# Side-chain edits in a minibinder against a DUF11 domain

The target is a DUF11 domain-containing protein from Methylotenera sp., and the sequence shown may be a single domain of it. The site consists of β-strands and their adjoining loops. The binder has 81 residues and is mostly helical.

Target sequence: MNYSRMTSLLASALLLSTLSLSAFAAGSIELKSIAEVEKNTTNKDGKKETKRIIAKKVPPDGIVIYTTSFKNVGNKPAGNIVINNPIAEHTEYVADSAMGYNTDITFSADAGKNFASPEKLTVTSADGKVRPALASDYTHIKWTYKGELAEGKTSEVSFKAKVK

Starting binder: QEEEEIEEALEEAIEEYSEEEAEEAREYARKLKNKGLLYVLLNLLQQTVTVEDDNGQPVRKKVPVQNIRQLLEQVEEEEEE

The two are predicted to dock like this:
């Protein structure tokens, strides 16, 4: 990088106070994610209950709840919102756990090449035989928000995965 | 072997971040002693959200590394039974 390019980048940072309009005019979605661990406890009445606490330690075979909120901080309705979440190695999707108000939820078992609803998703074994996909086969979750998210509104999606 | 797989996944997940954020993510991952938390970090780093801009073009958004760190580092002070 020559000196002229470095000066241009620094001037662009200063001029970005003047050029920030184009960056702020691009669809503005604010993302926040949390991860929580299910904790089974017994309350003072001796009844069992499951608590969700922010994940600080994940025990062996722990179930983690991932919640992502998205807020439209722009000045226009935001459309075609798609949340794509790979399922990390050494974790396994908990069947039927994906949630998202006003979303269509689809899954991939082939590294994001094909997405389908759970009842339609299949895997092809090495011998060419097709079987229904199991939650342990899932590699990705995709939420497609239906319609537009109005200015100032927030929505969220969530799913659970077990750490192996 | 598992640590090698985690390192590969981390490097893939941070490719879409700026070099400053990528280094921040690497430093944080090195501090994590619990492998379960490393997998949580990887899940959060890999998430993307696509939204249309004003011209109908898709824009990819990711959760800032600083926000992920703040979330995970604040757990001790807010944990309740």
């Amino acid at each position: 990088m020559n000196y002229s390019r470095m000066t241009s980048l620094l001037a662009s940072a200063l001029l970005l106070s003047t050029l920030s309009l184009s960056a702020f005019a691009a669809g503005s979605i604010e993302l926040k994610s949390i991860a929580e661990v299910e904790k089974n406890t017994t309350n003072k009445d001796g009844k069992k209950e499951t608590k969700r606490i922010i994940a600080k330690k994940v025990p062996p075979d722990g179930i983690v709840i991932y919640t992502t909120s998205f807020k439209n901080v722009g000045n226009k309705p935001a459309g075609n919102i798609v949340i794509n979440n790979p399922i990390a190695e050494h974790t396994e999707y908990v069947a039927d756990s994906a949630m998202g108000y006003n979303t269509d939820i689809t899954f991939s078992a082939d590294a994001g090449k094909n997405f389908a609803s759970p009842e339609k998703l299949t895997v092809t074994s090495a011998d060419g035989k097709v079987r229904p996909a199991l939650a342990s086969d899932y590699t990705h979750i995709k939420w497609t928000y239906k319609g537009e998210l109005a200015e100032g509104k927030t929505s969220e999606v969530s799913f659970k995965a077990k750490v192996k | 072997q598992e640590e090698e797989e985690i390192e590969e996944a981390l490097e893939e997940a941070i490719e879409e971040y700026s070099e400053e954020e990528a280094e921040e993510a690497r430093e944080y991952a090195r501090k994590l002693k619990n492998k379960g938390l490393l997998y949580v970090l990887l899940n959060l780093l890999q998430q993307t959200v696509t939204v249309e801009d004003d011209n109908g073009q898709p824009v990819r958004k990711k959760v800032p590394v600083q926000n992920i760190r703040q979330l995970l580092e604040q757990v001790e002070e807010e944990e309740e039974e």

Initially, the binder's third helix lies against target V64, Y66 and A88, its short strand pairs with the target's backbone at G79, V82 and N84, and its fourth helix covers target I34 and I54–K56. All structures and outcomes here are predictions from a model, with no binding measured. Each step edits the baseline, the best design so far.

## 1. V49W

Binder V49, in the strand, packs against target L31 and I83. With tryptophan, the modelled interaction gets weaker. The ring keeps these contacts and reaches target I29, but may be too bulky to sit comfortably beside the paired backbones.

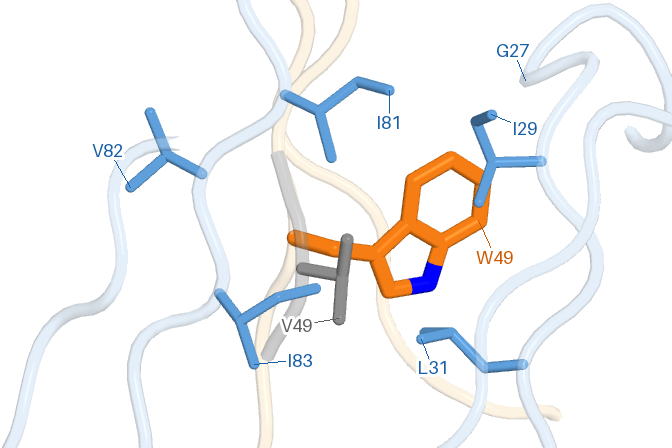
V49W near target I29, L31 and I83, with the old side chain gray, the new one orange and target residues blue. These views use one predicted model apiece and draw its polar contacts as dashes; only those that persist from model to model count as bonds in the text.

## 2. N67Q

Binder N67, in the fourth helix, only grazes target L31. Glutamine comes out far ahead in the prediction and joins the baseline. Q67 hydrogen-bonds to the backbone of target L31 and S33 and rests on K32. The extra methylene probably brings the amide within reach of that strand.

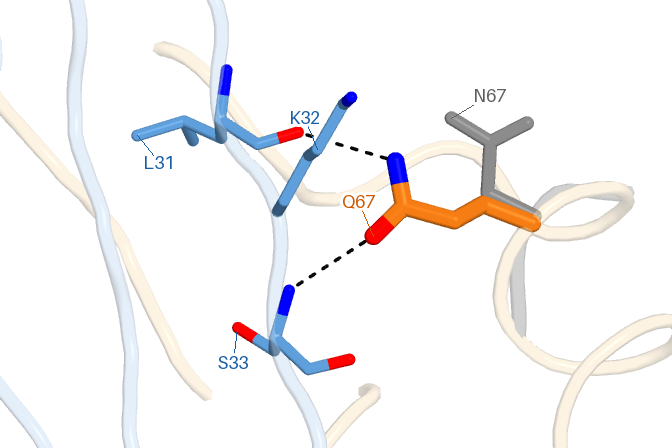
N67Q beside target L31, K32 and S33, with the old binder superimposed on the new pose.

## 3. N43Q

Binder N43, in the third helix, contacts target Y66 and hydrogen-bonds to N85. The predicted effect of glutamine is positive, and the edit is kept. Q43 packs against target Y66, A88 and F159, exchanging the N85 bond for bonds to the backbone of P86 and A88. Its length seems to suit a spot with both aromatic surface and available backbone groups. Binder L44 also gains contact with target Y66.

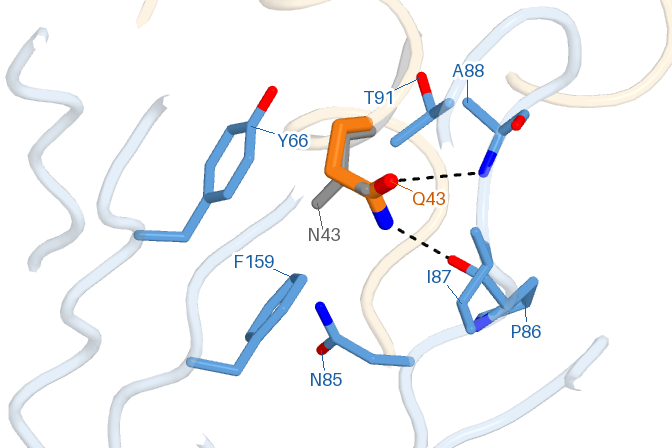
N43Q among target Y66, N85, P86, A88 and F159.

## 4. L44G

Binder L44 now rests on target Y66. Glycine is strongly disfavored by the calculation. It makes no lasting target contact, and binder Q46 and Q47 lose hydrogen bonds to target P86 and S33, respectively. Removing the leucine probably leaves a hydrophobic gap, and glycine may also loosen the helix.

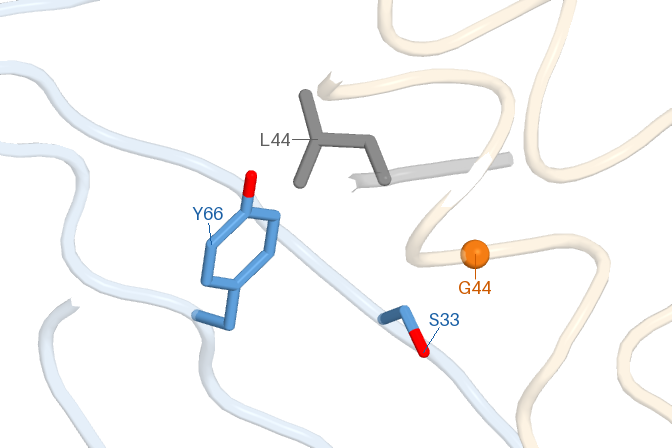
L44G next to target S33 and Y66.

## 5. V49A

Binder V49 still contacts target L31 and I83. Alanine leaves the prediction essentially unchanged, so valine stays. A49 retains only L31, which binder K61 now also touches. Together with step 1, this suggests that the position tolerates shrinking better than a large ring.

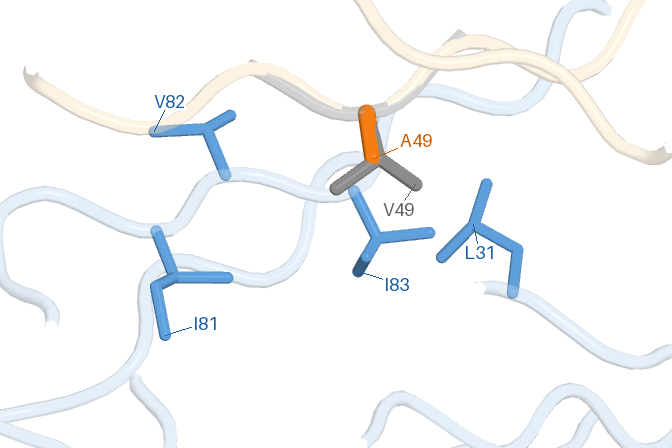
V49A near target L31 and I83.

## 6. Q43H

Binder Q43 touches target Y66, A88 and F159 and bonds to the backbone of P86 and A88. With histidine, the modelled interaction gets much weaker. H43 contacts target Y66, N85 and F159, but the backbone bonds disappear, the pose shifts, and binder L44 leaves target Y66. The rigid ring apparently cannot reproduce the geometry of the flexible amide.

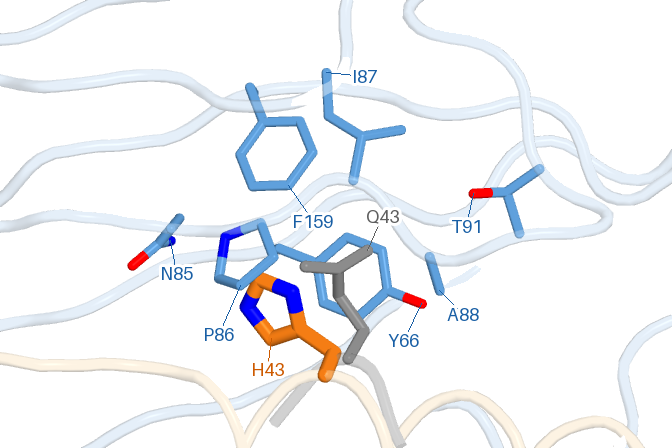
Q43H with target Y66, N85, P86, A88 and F159.

## 7. Q47A

Binder Q47, just before the strand, hydrogen-bonds to target S33, T68 and N85 and packs against T68, I83 and N85. The predicted effect of alanine is neutral, and the baseline stands. A47 bonds to target N85 through its own backbone, while binder L44 and V63 gain contact with target A35 and S33, respectively. This packing may compensate, or the glutamine's bonds may offer little over bonds to water.

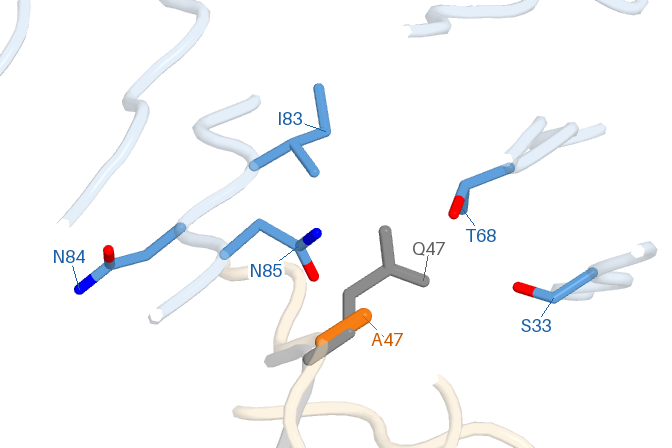
Q47A near target S33, T68, I83 and N85.

## 8. L71F

Binder L71, in the fourth helix, lies on target I34. Phenylalanine comes out level in the prediction and is not retained. The ring extends to target A35 and I54, but binder Q67 loses its bond to target L31, possibly offsetting the gain.

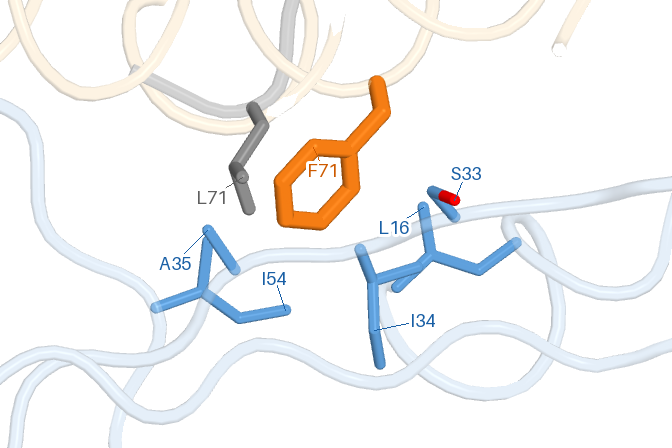
L71F beside target I34, A35 and I54.

## 9. E81M

Binder E81, the last residue, has no persistent target contact. The calculation is indifferent to methionine, and glutamate remains. M81 also stays unengaged, as might be expected of a loose chain end.

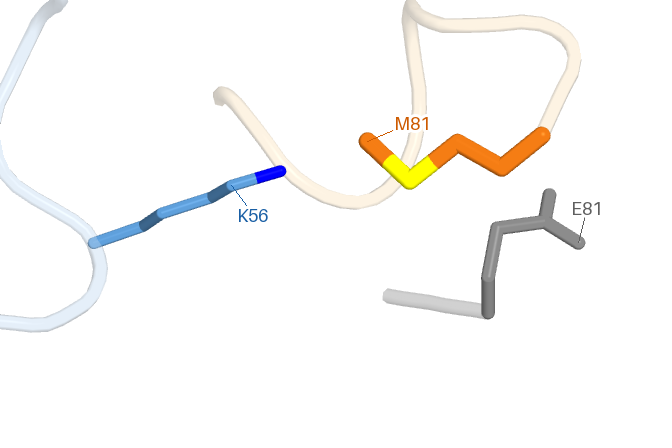
E81M and target K56, with the old binder superimposed on the new pose.

## 10. E5S/L37R/L42E/Q46E

Binder E5 hydrogen-bonds to target H90 and lies near the like-charged E89. Binder L37 brushes target A55, K56 and V58, and binder L42 brushes target A88. Binder Q46 contacts target P86 and A88 and bonds to the P86 backbone. The combination comes out behind in the prediction.

R37 gains a bond to the backbone of target K56, and E42 packs on target A88, but S5 and E46 lose their hydrogen bonds. Glutamate cannot donate to a backbone carbonyl, and new acids near target E89 may be unwelcome, though no single edit can be blamed.

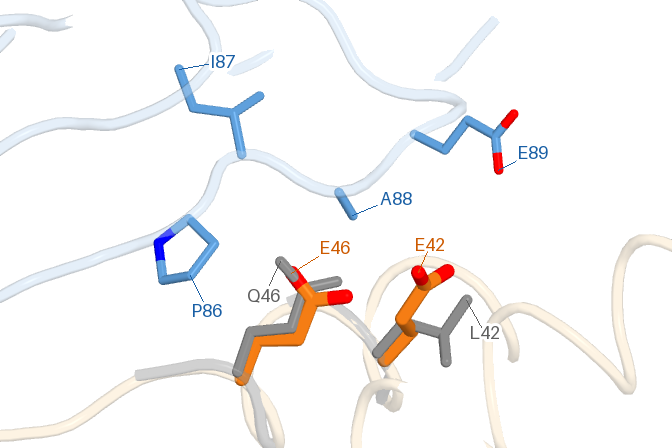
Q46E and L42E alongside target P86, A88 and E89.

## 11. N34D/Y39L/V40I/E52Y

Binder N34 bonds to the backbone of target V58, binder Y39 contacts target H90 and V163, and binder V40 touches target V64. Binder E52 hydrogen-bonds to target N80 and pairs with the G79 backbone. The modelled interaction holds about steady, and the set is dropped.

I40 extends to target A35 and Y66, and L39 trades target V163 for T91. D34 and Y52 lose their hydrogen bonds but rest on target K57 and N80, respectively. Gains and losses may cancel.

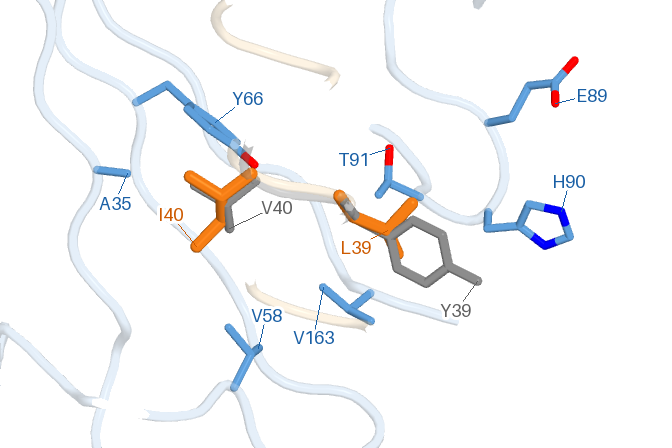
Y39L and V40I among target A35, Y66, H90, T91 and V163.

## 12. V40I/Q46S/Q47T/L71W

Binder V40 touches target V64, and binder L71 touches target I34. Binder Q46 engages target P86 and A88, while binder Q47 bonds to target S33, T68 and N85. This set is favored by the calculation and becomes the baseline.

I40 covers target V58, V64 and Y66. W71 spans target I34, A35, E36 and I54 and bonds to the A35 backbone, which phenylalanine's ring cannot do. The smaller S46 and T47 retain target P86 and N85, respectively, and binder L44 spreads onto target S33–A35. Broader packing plausibly explains the gain, but the contributions cannot be separated.

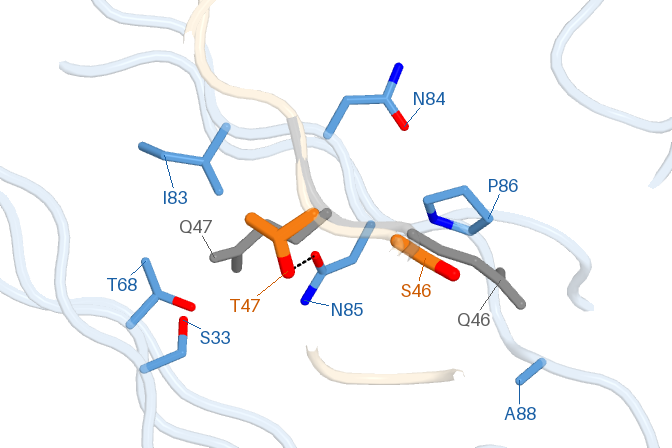
Q47T and Q46S near target S33, T68, N85 and P86.

## 13. N34R/E52N/P64Y/V75F

Binder N34 rests on target K57, and binder E52 bonds to target G79 and N80. Binder P64 grazes target L31, and binder V75 packs against target I54–K56. The predicted effect is strongly negative.

R34 places a positive charge beside target K57, N52 loses the bond to target N80, F75 loses target I54, and Y64 finds no stable contact. Repulsion, poorer packing and loss of proline's rigidity could each contribute.

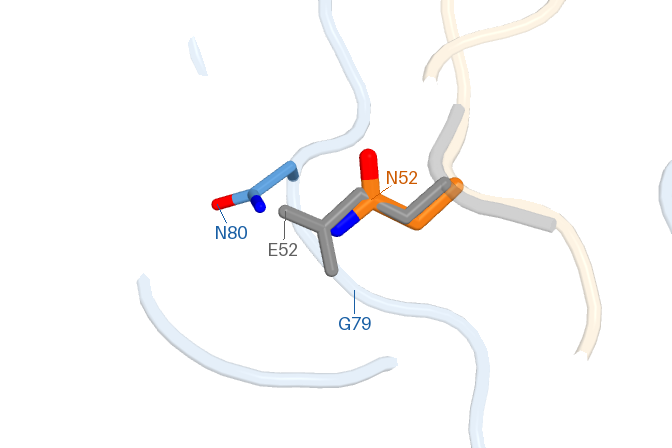
E52N beside target G79 and N80.

## 14. T48Y

Binder T48 pairs with target N84 backbone to backbone. Tyrosine makes little difference to the prediction, so threonine stays. Y48 preserves the pairing and packs on target N84 and P86, while binder E52 loses its bond to target G79. The main chain seems to matter more here than the side chain.

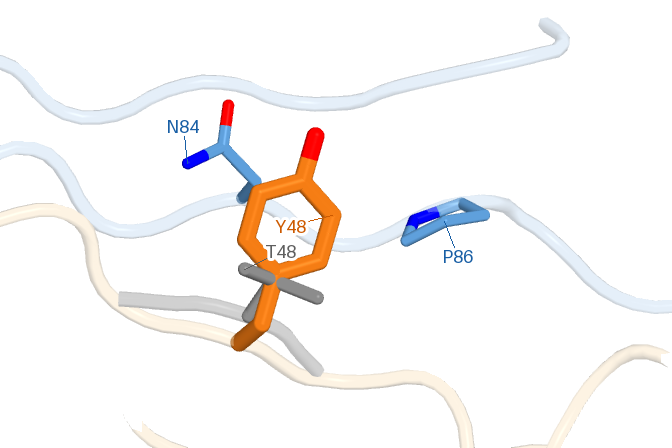
T48Y next to target N84 and P86.

## 15. E21V/Q43E/W71Y/E79D

Binder E21 has no regular target contact, and binder E79 touches target K56. Binder Q43 bonds to the backbone of target P86 and A88, and binder W71 covers target I34–E36 and I54. The variant comes out far behind in the prediction.

E43 exchanges the bond to target P86 for one to N85 and puts a charge against Y66 and F159. Y71 bonds to the backbone of target A35 and A55 but gives up I34 and E36. D79 only skims target K56 and K57, and V21 remains unengaged. Partly burying an acid is a plausible cost, although this step does not isolate it.

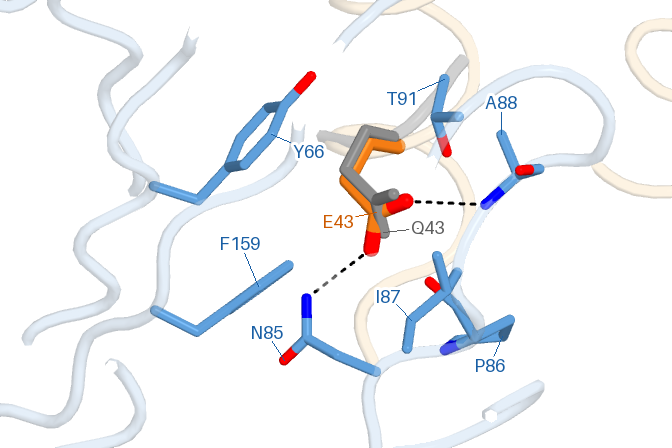
Q43E among target Y66, N85, P86, A88 and F159.

## The resulting design

The best design comes from step 12 and carries V40I/N43Q/Q46S/Q47T/N67Q/L71W. Its modelled interaction is much stronger than that of the starting binder, and its interface is predicted with confidence.

Final binder: QEEEEIEEALEEAIEEYSEEEAEEAREYARKLKNKGLLYILLQLLSTTVTVEDDNGQPVRKKVPVQQIRQWLEQVEEEEEE

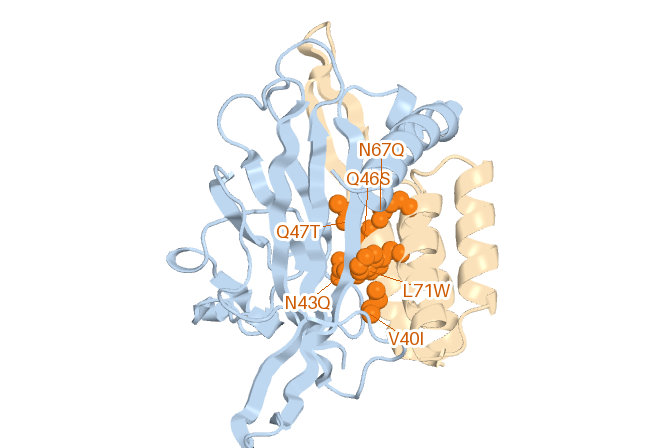
The final complex, with the target pale blue, the binder pale orange and side chains that differ from the start as orange spheres.

## What the target asks of a binder

The predictions most clearly favor glutamine at binder positions 43 and 67, where a long, neutral amide reaches the target's backbone at P86/A88 and S33, respectively. They also favor leucine at binder position 44, against target Y66. Binder I40 and W71 add hydrophobic coverage, and binder S46 and T47 show that small residues fit nearby, although these edits are favored only as a group.

In the models, binder residues 48–52 form a strand that pairs with the target's backbone, with V49 and V51 covering target I29, L31, I81 and I83. At the edges, binder Y39 meets target H90 and V163, binder V75 meets target I54–K56, and binder D54 forms a salt bridge with target K76.

The calculation disfavors glycine at binder position 44, histidine at 43 and tryptophan at 49. More tentatively, it argues against acids at binder positions 42, 43 and 46 and a positive charge beside target K57. Additional contacts alone do not guarantee a better prediction.